# How an Antibody Meets a Loop-Rich Face of a *Marinomonas* Membrane Protein

## The target and its site

The target is a membrane protein from the bacterium *Marinomonas ushuaiensis*; the sequence used here may be only one domain of it.

Target sequence: MEVKRFDSAEPYDAKGHFNMSAMRLQGKGVTNLEDYWVGFSTFLPGGGADKASAPTGKVYVVLKGEMTVTSSDGEVILGQYDSCYLPPNTERSIENKTNNPVQMLVISPN

The site is built mostly from loops, with a few strand residues among them. It mixes charges: Lys15, Arg24, Lys28 and Lys58 are basic, while Glu2, Glu10, Glu34 and Asp35 are acidic. Pro55 and Pro109 add small nonpolar surfaces.

The binder is an antibody Fv, a heavy-chain and a light-chain variable domain, numbered sequentially along each chain.

Starting heavy and light chains: VH: QVQLQQSGAELVKPGASVKLSCTPSGFTYSNLFVQWVKQRPEQGLEWIGRIVPKFGNTKYDPKFQGKATITADTSSNTAYLQLSSLTSEDTAVYYCASSDPGDDSDYYFEYWGQGTTVTVSS VL: DIEMTQSPSSLGVSVGEKVTMSCKSSQNDSKFAGAGLFLAWYQQKPGQSPKLLIYWVSKRASGVPDRFTGTGSGTDFTLTISSVKAEDLAVYYCQQGGGGSLTFGAGTKLELK

Co-folded model of the target and the binder:
């Protein structure tokens, strides 16, 4: 059993993201989990990620606030506990268009 | 901009050990990976393993388990590669490498050190 | 445990010619739903460290000229130089990531004819 305490997680700036704080909760060298990773992201009002794609699929789970996700399939607003799956190589952008912080999990295979 | 400074060339005897260093600078994040790559002239590039210096987490290519030991100093984020029981097959240039943080940026080598030549000679 | 096969091992070209080189993986790196193959290309000139050209199959690294293009999917990948310059004399390596280990191809040496 490998436990990561939230208070011990260290934020970092992620490439292509702005007005936000990213943390790794599991995997990617923070723990020995190798199959996937779990991130925790906080987005200030106006924060988000630039239009980009990646070779791995992503699951977003909104824990607090509302996050706008835009892809080739259109635009969706995810509220608390809403989730979406972005398949591999899906070009997307994300933005907090509200006046409240957004907290969101990011889950991805390695 | 991240820069990777490697230790100087090593001339060593068979059966000995050597410890190489790689010191990153110009970064502002805690999740820096330091990767190690071996290059023999005839064999191309081989990934040895990596460390996350802040957390001490390591991963190795199975071919280098028992040969290579990767450690780090968390205060400077200096990574070390120790090679044991040296043979002529360990004569190579050893590079360290890294990338900026991101969701999927640890699968390619954006920044490279200058390389450290290790020569195993009797 | 993924092998990367590059072809040809060497290639003779004239300045201004279009060059293509191949990189094939022994298997697709998608062990889990939503996983893909992280493929990169590197240029190494004599006496220098490798330089990243392409990451994520087709994305050019910062400062890489437009004449370099990466394409491919599944297990088959190609690096194209649309019009070779004398400064492009180098060895080109492909590299896969994901699935726990990182593997390089043996390289394609680009030579002037």
């Amino acid at each position: 059993m490998e436990v990561k305490r939230f208070d011990s997680a260290e934020p970092y700036d992620a490439k292509g993201h702005f007005n936000m704080s990213a943390m790794r909760l599991q995997g990617k060298g923070v723990t020995n989990l190798e199959d996937y990773w779990v991130g925790f992201s906080t987005f200030l009002p106006g924060g988000g990620a630039d239009k980009a794609s990646a070779p791995t699929g992503k699951v977003y789970v909104v824990l607090k606030g509302e996050m706008t996700v835009t892809s080739s399939d259109g635009e969706v607003i995810l509220g608390q506990y809403d989730s979406c799956y972005l398949p591999p190589n899906t070009e997307r952008s994300i933005e907090n268009k509200t006046n409240n912080p957004v907290q969101m999990l990011v889950i991805s295979p390695n | 901009q991240v820069q990777l400074q490697q230790s100087g060339a090593e001339l060593v005897k068979p059966g000995a050990s050597v410890k190489l260093s790689c010191t990153p600078s110009g970064f502002t994040y805690s999740n820096l990976f330091v990767q190690w790559v071996k290059q023999r002239p005839e064999q191309g590039l081989e990934w040895i393993g990596r460390i996350v210096p802040k957390f001490g987490n390591t991963k190795y290519d199975p071919k280098f388990q028992g040969k290579a030991t990767i450690t780090a100093d968390t205060s400077s984020n200096t990574a070390y590669l120790q090679l044991s029981s040296l043979t002529s097959e360990d004569t190579a240039v050893y590079y360290c490498a890294s990338s900026d943080p991101g969701d999927d940026s640890d699968y390619y080598f954006e920044y490279w050190g200058q390389g450290t030549t290790v020569t195993v000679s009797s | 445990d993924i092998e990367m096969t590059q072809s040809p091992s060497s290639l003779g070209v004239s300045v201004g010619e279009k060059v293509t080189m191949s990189c094939k993986s022994s298997q697709n790196d998608s062990k889990f739903a939503g996983a893909g193959l992280f493929l990169a290309w590197y240029q190494q000139k004599p006496g220098q460290s490798p330089k990243l050209l392409i990451y994520w199959v087709s994305k050019r690294a910062s400062g890489v000229p437009d004449r370099f293009t990466g394409t491919g999917s599944g297990t088959d990948f190609t690096l194209t130089i649309s019009s070779v310059k004398a400064e492009d004399l180098a060895v080109y390596y492909c590299q896969q990531g994901g699935g726990g280990s990182l593997t390089f191809g043996a390289g394609t040496k680009l030579e002037l004819k």

All structures and binding effects described here are predicted from models; none has been measured. Each step alters the running best, which changes only when a step is carried forward.

## The heavy-chain CDR3 loop

Step 1 combines two heavy-chain mutations, D104N and Y107D. In the starting design, Asp104 hydrogen-bonds to the target's Thr56 and forms a salt bridge with its Lys58. Tyr107 hydrogen-bonds to Lys28 and Asn110 and packs against Asn110. If both mutations are made, binding to the target is predicted to be far poorer, so the starting design stays the running best. The model gives no reliable placement for the new side chains. Asn104 has no charge to pair with Lys58, which may contribute, but the two mutations cannot be separated.

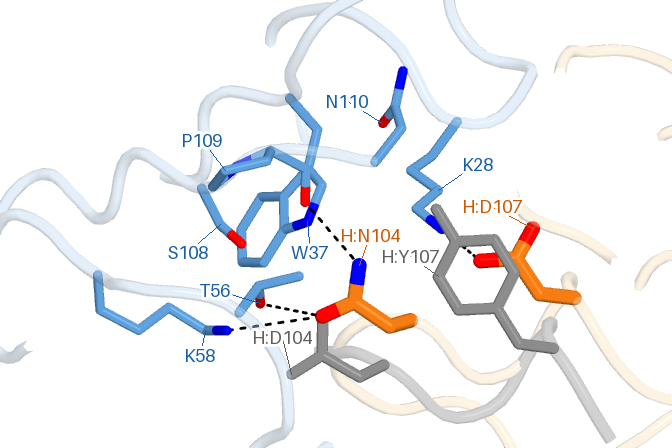
Heavy-chain D104N and Y107D, with the old side chains in gray, the new ones in orange and target residues including Lys28, Thr56, Lys58 and Asn110 in blue. These views use one predicted model apiece and draw its polar contacts as dashes; the text counts only contacts that most of the models share.

Step 2 joins heavy-chain P101E to Y107F. Pro101 packs against the target's Tyr12, and its backbone hydrogen-bonds with the backbone of Lys15. Tyr107 has the contacts described above. With this pair in place, the target is expected to be engaged far worse than by the running best, which is kept. Again the new contacts cannot be read with confidence. Phe107 keeps the aromatic ring but lacks the hydroxyl, so lost polar contact is one possible reason.

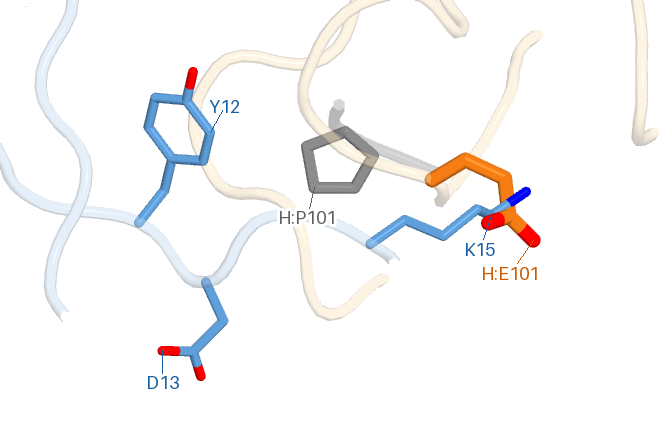
Heavy-chain P101E, laid onto the earlier design's pose, near the target's Tyr12, Asp13 and Lys15.

Step 3 changes three places: heavy-chain S30A and D103N, and light-chain G36N. Ser30 hydrogen-bonds to the target's Glu10. Asp103 makes a backbone hydrogen bond to Lys28 and packs on Trp37. Gly36 pairs backbone to backbone with Pro55. Against the target, the triple mutant is predicted to perform far worse than the running best and is set aside. Its pose is too uncertain to interpret. Ala30 has no hydroxyl to offer Glu10, which may be part of the cost, but any of the three could be responsible.

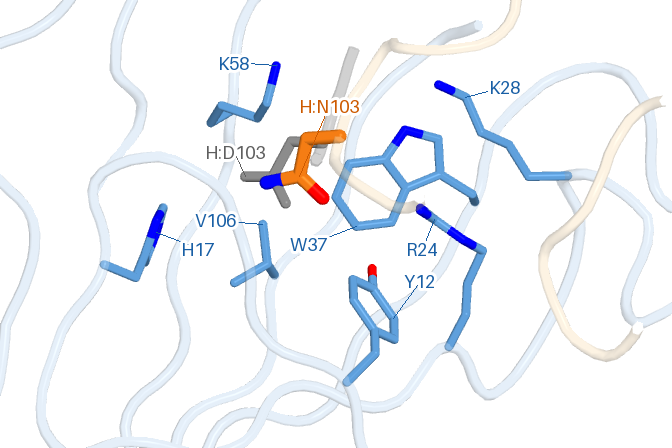
Heavy-chain D103N, with the target's Arg24, Lys28 and Trp37 among the residues drawn.

Step 4 makes heavy-chain P101H and D103V together. The running best still has Pro101 against Tyr12 and Lys15, and Asp103 beside Lys28 and Trp37. If the two mutations are made, binding is likely to be far poorer, and the running best does not change. No trustworthy new contacts emerge. Val103, like Asn103 before it, carries no negative charge in a neighborhood that includes Lys28; that may matter, though His101 could equally be at fault.

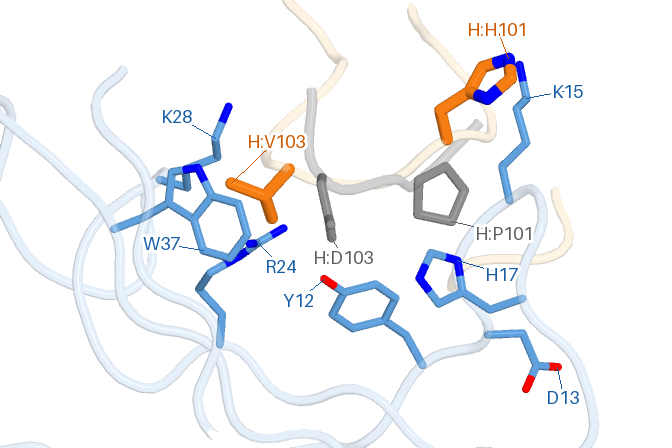
Heavy-chain P101H and D103V, laid onto the earlier design's pose, near the target's Tyr12, Lys15, Lys28 and Trp37.

## The light-chain CDR1 loop

Step 5 is a single mutation, light-chain A35I. Ala35 sits at the edge of contact with the target's Pro55, Thr56, Pro88, Pro109 and Asn110. With A35I in place, the target is predicted to be engaged far worse than by the running best, which stands. The model does not settle on a dependable arrangement. Isoleucine is much bulkier than alanine, so crowding is a reasonable inference.

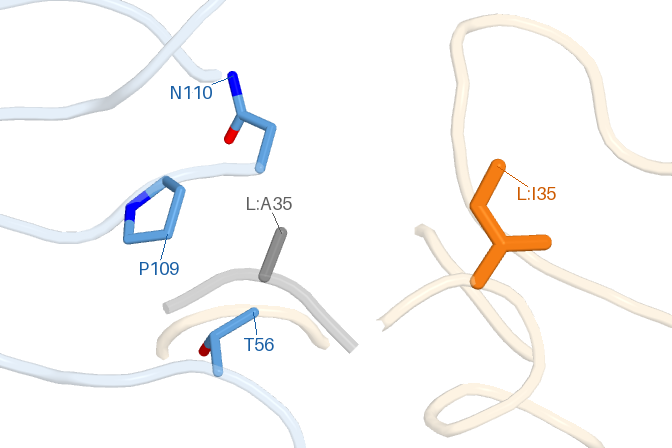
Light-chain A35I, laid onto the earlier design's pose, near the target's Thr56, Pro109 and Asn110.

Step 6, also a single mutation, is light-chain G34L. Gly34 has no side chain, and its backbone hydrogen-bonds with the backbone of the target's Gly57. Against the target, the G34L form is expected to perform far worse than the running best, so glycine remains. The new pose is not reliable enough to show what leucine touches. Its added bulk may interfere with the close backbone approach that glycine allows.

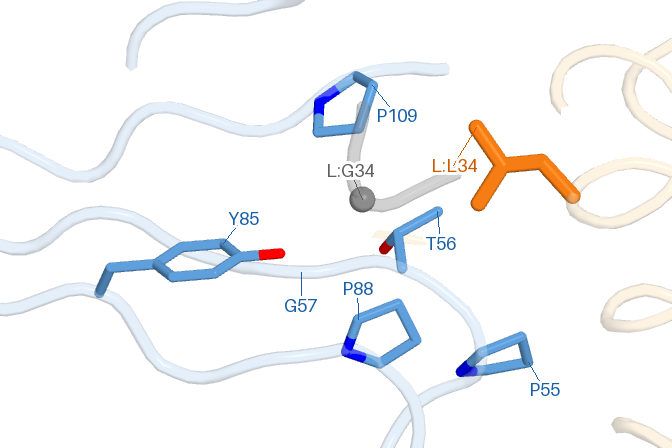
Light-chain G34L, laid onto the earlier design's pose, near the target's Pro55, Thr56, Gly57 and Pro109.

## The acidic stretch and its surroundings

Step 7 tests heavy-chain D106N alone. Asp106 forms a salt bridge with the target's Lys28. If D106N is made, binding to the target is likely to be far poorer, and the running best is retained. The modelled position of Asn106 is uncertain, but the comparison is a clean one: the side chain is nearly the same size and loses its negative charge. Loss of the attraction to Lys28 is the likeliest reason.

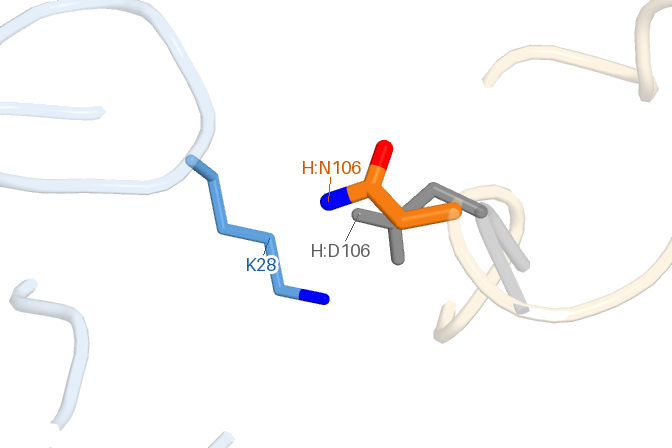
Heavy-chain D106N, laid onto the earlier design's pose, beside the target's Lys28.

Step 8 brings together heavy-chain Y29R, R50K and Y107L. Tyr29 only grazes the target's Tyr12, and Arg50 has no lasting contact with the target. Tyr107 still holds Lys28 and Asn110. With all three in place, the target is predicted to be engaged far worse than by the running best, which is unchanged. The new contacts remain unclear. Leu107 lacks both the ring and the hydroxyl of tyrosine, a plausible but unisolated cause.

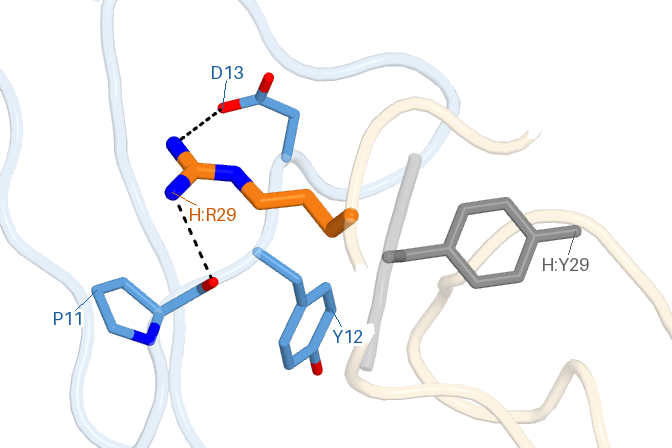
Heavy-chain Y29R, near the target's Pro11, Tyr12 and Asp13.

Step 9 consists of heavy-chain S30K and Y107R with light-chain W56D. Ser30 bonds to Glu10, Tyr107 to Lys28 and Asn110, and light-chain Trp56 packs on the target's Pro55. Against the target, this form is predicted to perform worse than the running best, and it is not carried forward. Here the binder docks differently. Lys30 finds no lasting partner, Arg107 packs on Ala52 and forms a salt bridge with Glu91, and Asp56 hydrogen-bonds to the backbone of Gly16. Arginine's positive charge would be unwelcome beside Lys28, which may help explain the shift.

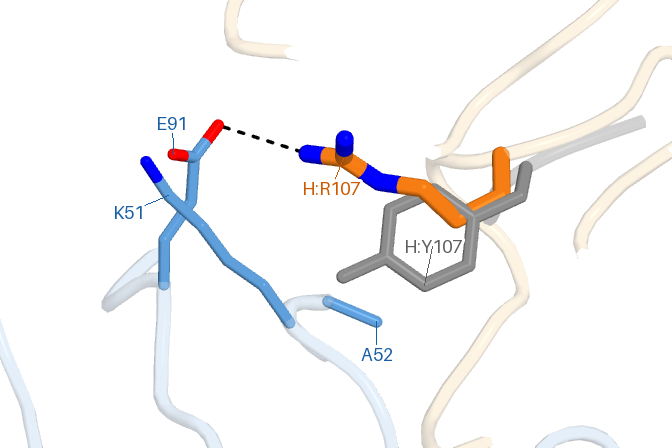
Heavy-chain Y107R in its new pose, with the old binder laid onto it, near the target's Lys51, Ala52 and Glu91.

Step 10 pairs heavy-chain P101G with D104E. Pro101 packs on Tyr12 and pairs with the backbone of Lys15; Asp104 reaches Thr56 and Lys58. If both mutations are made, binding is likely to be poorer, so neither is kept. The model offers no firm view of the new contacts. Glu104 preserves the negative charge, so charge loss cannot be the explanation. Gly101 gives up proline's nonpolar ring, which may weaken the packing on Tyr12.

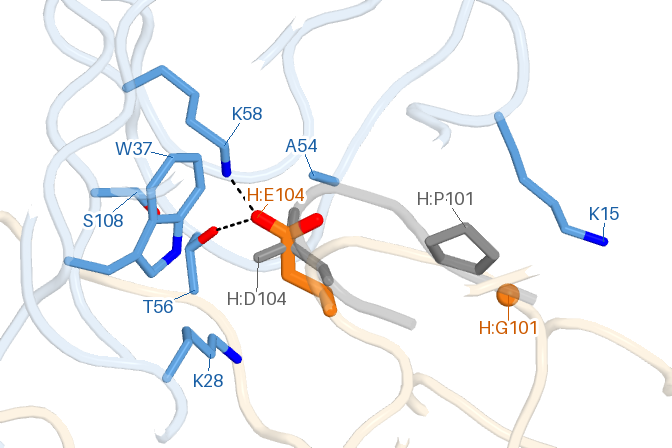
Heavy-chain P101G and D104E, near the target's Lys15, Lys28, Thr56 and Lys58.

## Where the two chains flank the site

Step 11 combines heavy-chain S105D with light-chain F38Y. Ser105 has no lasting contact with the target, while Phe38 packs on Pro55 and Thr56. With the pair in place, the target is predicted to be engaged better than by the running best, and this design replaces it. Asp105 forms a salt bridge with Arg24, and Tyr38 keeps the packing while adding a hydrogen bond to Thr56. There are losses too: Asp104 lets go of Thr56 and Lys58, and light-chain Gly36 loses its backbone bond with Pro55. The added charge pairing and polar contact plausibly outweigh these, but their shares are unknown.

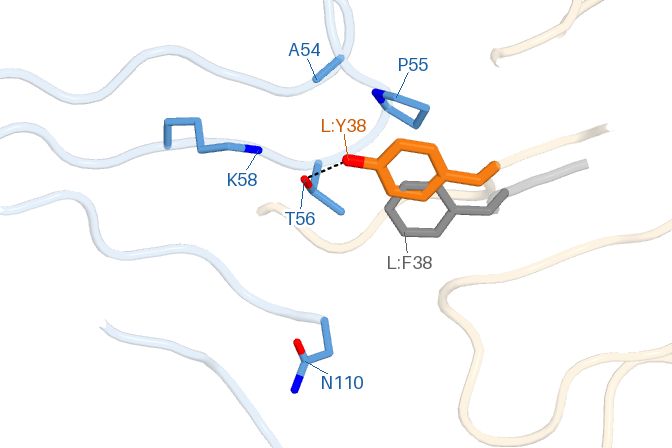
Light-chain F38Y, near the target's Pro55, Thr56 and Asn110.

## Heavy-chain CDR1 and CDR2

Step 12 makes three heavy-chain mutations: N31G, F33Y and F55Y. In the new running best, Asn31 hydrogen-bonds to the target's Glu10, Phe33 packs on Lys28, and Phe55 packs on Lys4 and Val30. Against the target, the triple mutant is predicted to perform better than the running best, and it is carried forward. Tyr33 still packs on Lys28 and now hydrogen-bonds to the backbone of Lys28 and Gly29. Tyr55 keeps Val30 but not Lys4, and Gly31 is left with only slight contact. Elsewhere, Lys54 pairs with Glu10 and Asn57 bonds to Asn32. The hydroxyl gained at position 33 is a likely contributor, not a proven one.

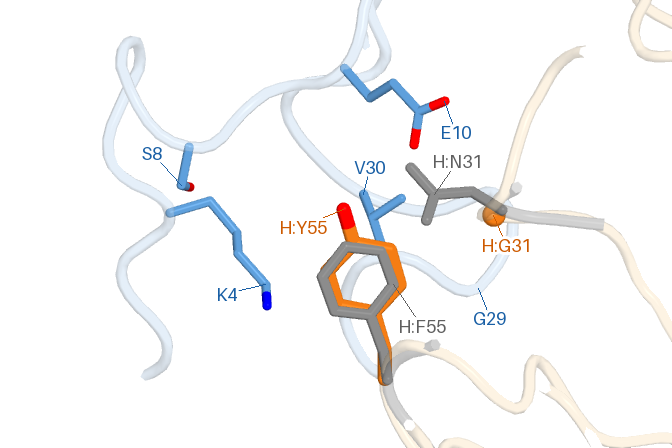
Heavy-chain N31G and F55Y, near the target's Lys4, Glu10, Gly29 and Val30.

Step 13 joins heavy-chain K59N to P101I. Lys59 lies at the fringe of the target's Glu34, and Pro101 packs on Tyr12. If the two are made, binding to the target is likely to be far poorer, and the step 12 design stays. Asn59 has no lasting contact, and Ile101 packs on Lys28 instead of Tyr12. Nearby, Ser30 loses its hydrogen bonds to Glu10 and Tyr29 moves from Glu10 to Pro11, although Gly102 gains a backbone bond to Lys28. The lost polar contacts with Glu10 may account for part of the drop.

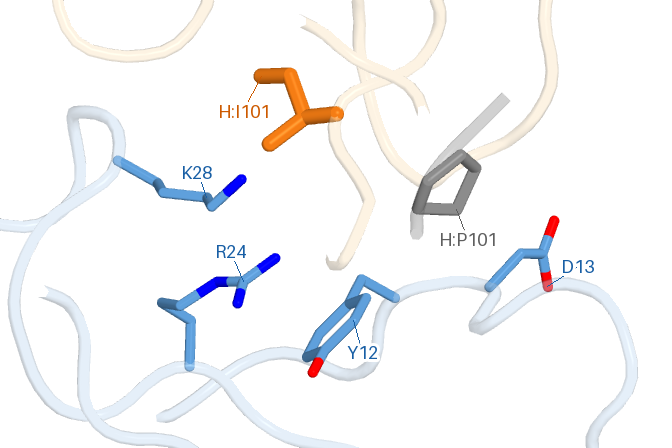
Heavy-chain P101I, near the target's Tyr12, Arg24 and Lys28.

Step 14 sets heavy-chain N57K alongside S99V. Asn57 packs on the target's Gly29 and hydrogen-bonds to that residue's backbone and to Asn32. Ser99 has no lasting contact. With both in place, the target is predicted to be engaged better than by the running best, and both are kept. Lys57 forms a salt bridge with Glu2, packs on Gly29, Thr31 and Asn32, and still bonds to Asn32. Val99 just grazes Lys15. Pro101 regains its backbone pairing with Lys15 and Asp104 its hold on Thr56 and Lys58, while Tyr33 loses the backbone of Gly29. Opposite charges at Lys57 and Glu2 offer a sensible partial reason.

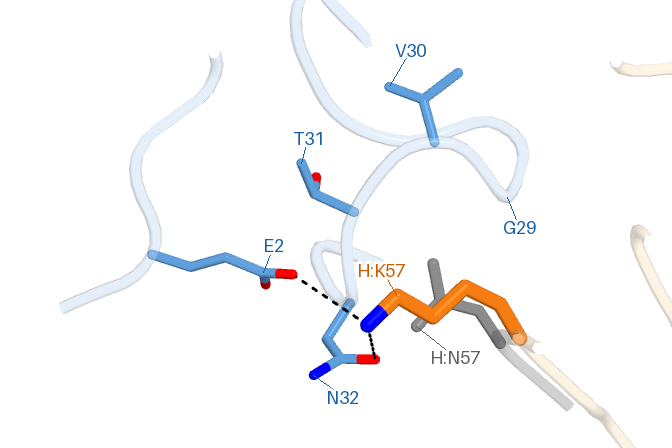
Heavy-chain N57K, near the target's Glu2, Gly29, Thr31 and Asn32.

## Light-chain CDR3 and heavy-chain position 101

Step 15 is light-chain S101T on its own. Ser101 has no lasting contact with the target. Against the target, the S101T form is predicted to perform better than the running best, and it takes over that role. Thr101 does not touch the target either. The differences lie elsewhere: Tyr33 again bonds to the backbone of Gly29, light-chain Phe32 shifts from Pro109 to Glu34, light-chain Ala33 packs on Pro109, and Tyr107 stops packing on Asn110. How so small a mutation leads to these changes is not explained by the contacts.

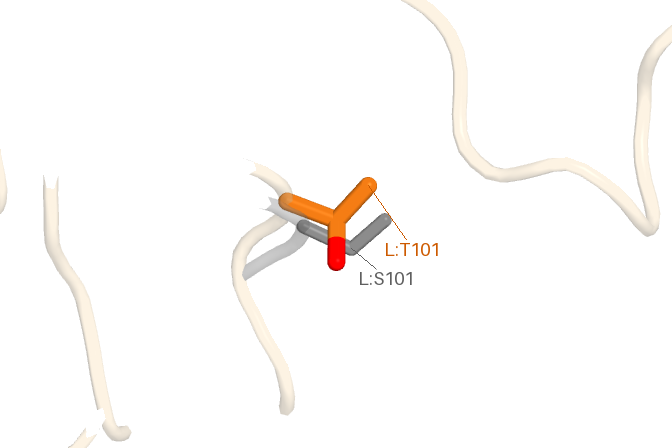
Light-chain S101T, with no target residue close enough to be drawn.

Step 16 is heavy-chain P101K alone. Pro101 packs on Tyr12 and pairs with the backbone of Lys15. If P101K is made, binding is likely to be far poorer, and the running best is unchanged. Lys101 only skims Lys15. Tyr29 and Ser30 lose their contacts with Glu10, even as Lys59 packs on Glu34 and both Tyr107 and light-chain Tyr38 pack on Asn110. A positive charge close to the target's basic residues is probably unfavorable.

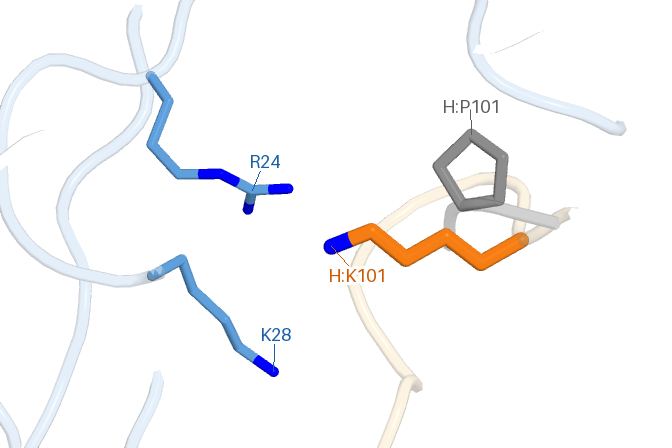
Heavy-chain P101K in its new pose, with the old binder laid onto it, near the target's Arg24 and Lys28.

The overall best is therefore the design from step 15, predicted to bind far better than the starting one.

Final heavy and light chains: VH: QVQLQQSGAELVKPGASVKLSCTPSGFTYSGLYVQWVKQRPEQGLEWIGRIVPKYGKTKYDPKFQGKATITADTSSNTAYLQLSSLTSEDTAVYYCASVDPGDDDDYYFEYWGQGTTVTVSS VL: DIEMTQSPSSLGVSVGEKVTMSCKSSQNDSKFAGAGLYLAWYQQKPGQSPKLLIYWVSKRASGVPDRFTGTGSGTDFTLTISSVKAEDLAVYYCQQGGGGTLTFGAGTKLELK

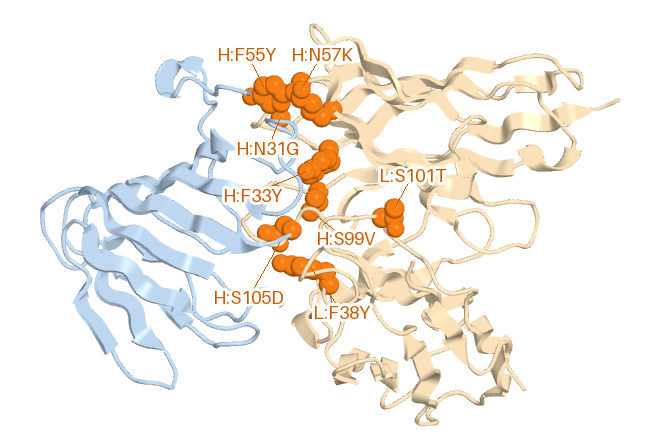
The whole final complex, with the target in pale blue, the binder in pale orange and the side chains that differ from the start as orange spheres.

## What this target wants from a binder

The predictions favor an acidic heavy-chain CDR3 facing the target's basic patch. Asp106 has the clearest support, since removing its charge alone is costly. Asp103 and Asp104 also look worth keeping, though their replacements were always tested with other mutations. At 104, even glutamate came with a decline. Asp105 arrived in a better design, but alongside F38Y.

Position 101 favors proline. Glutamate, histidine, glycine, isoleucine and lysine all accompanied poorer predictions, and lysine did so alone. Position 107 appears to favor tyrosine: aspartate, phenylalanine, leucine and arginine all appeared in weaker designs, though never in isolation.

Toward the target's acidic residues, the predictions favor basic side chains in heavy-chain CDR2: Lys57 for Glu2, Lys54 for Glu10 and Lys59 for Glu34. Of these, Lys54 was never varied, and the other two were varied only in combination. Ser30 is best left able to hydrogen-bond to Glu10, and tyrosine at 33 can combine packing with polar contact.

In light-chain CDR1, the predictions favor small residues at 34 and 35, where leucine and isoleucine respectively were costly on their own. Tyrosine at 38 suits the surface around Pro55 and Thr56, with the credit shared. What to avoid, then, is bulk where the light chain comes close, lost negative charge opposite Lys28, and any replacement of Pro101 tried so far.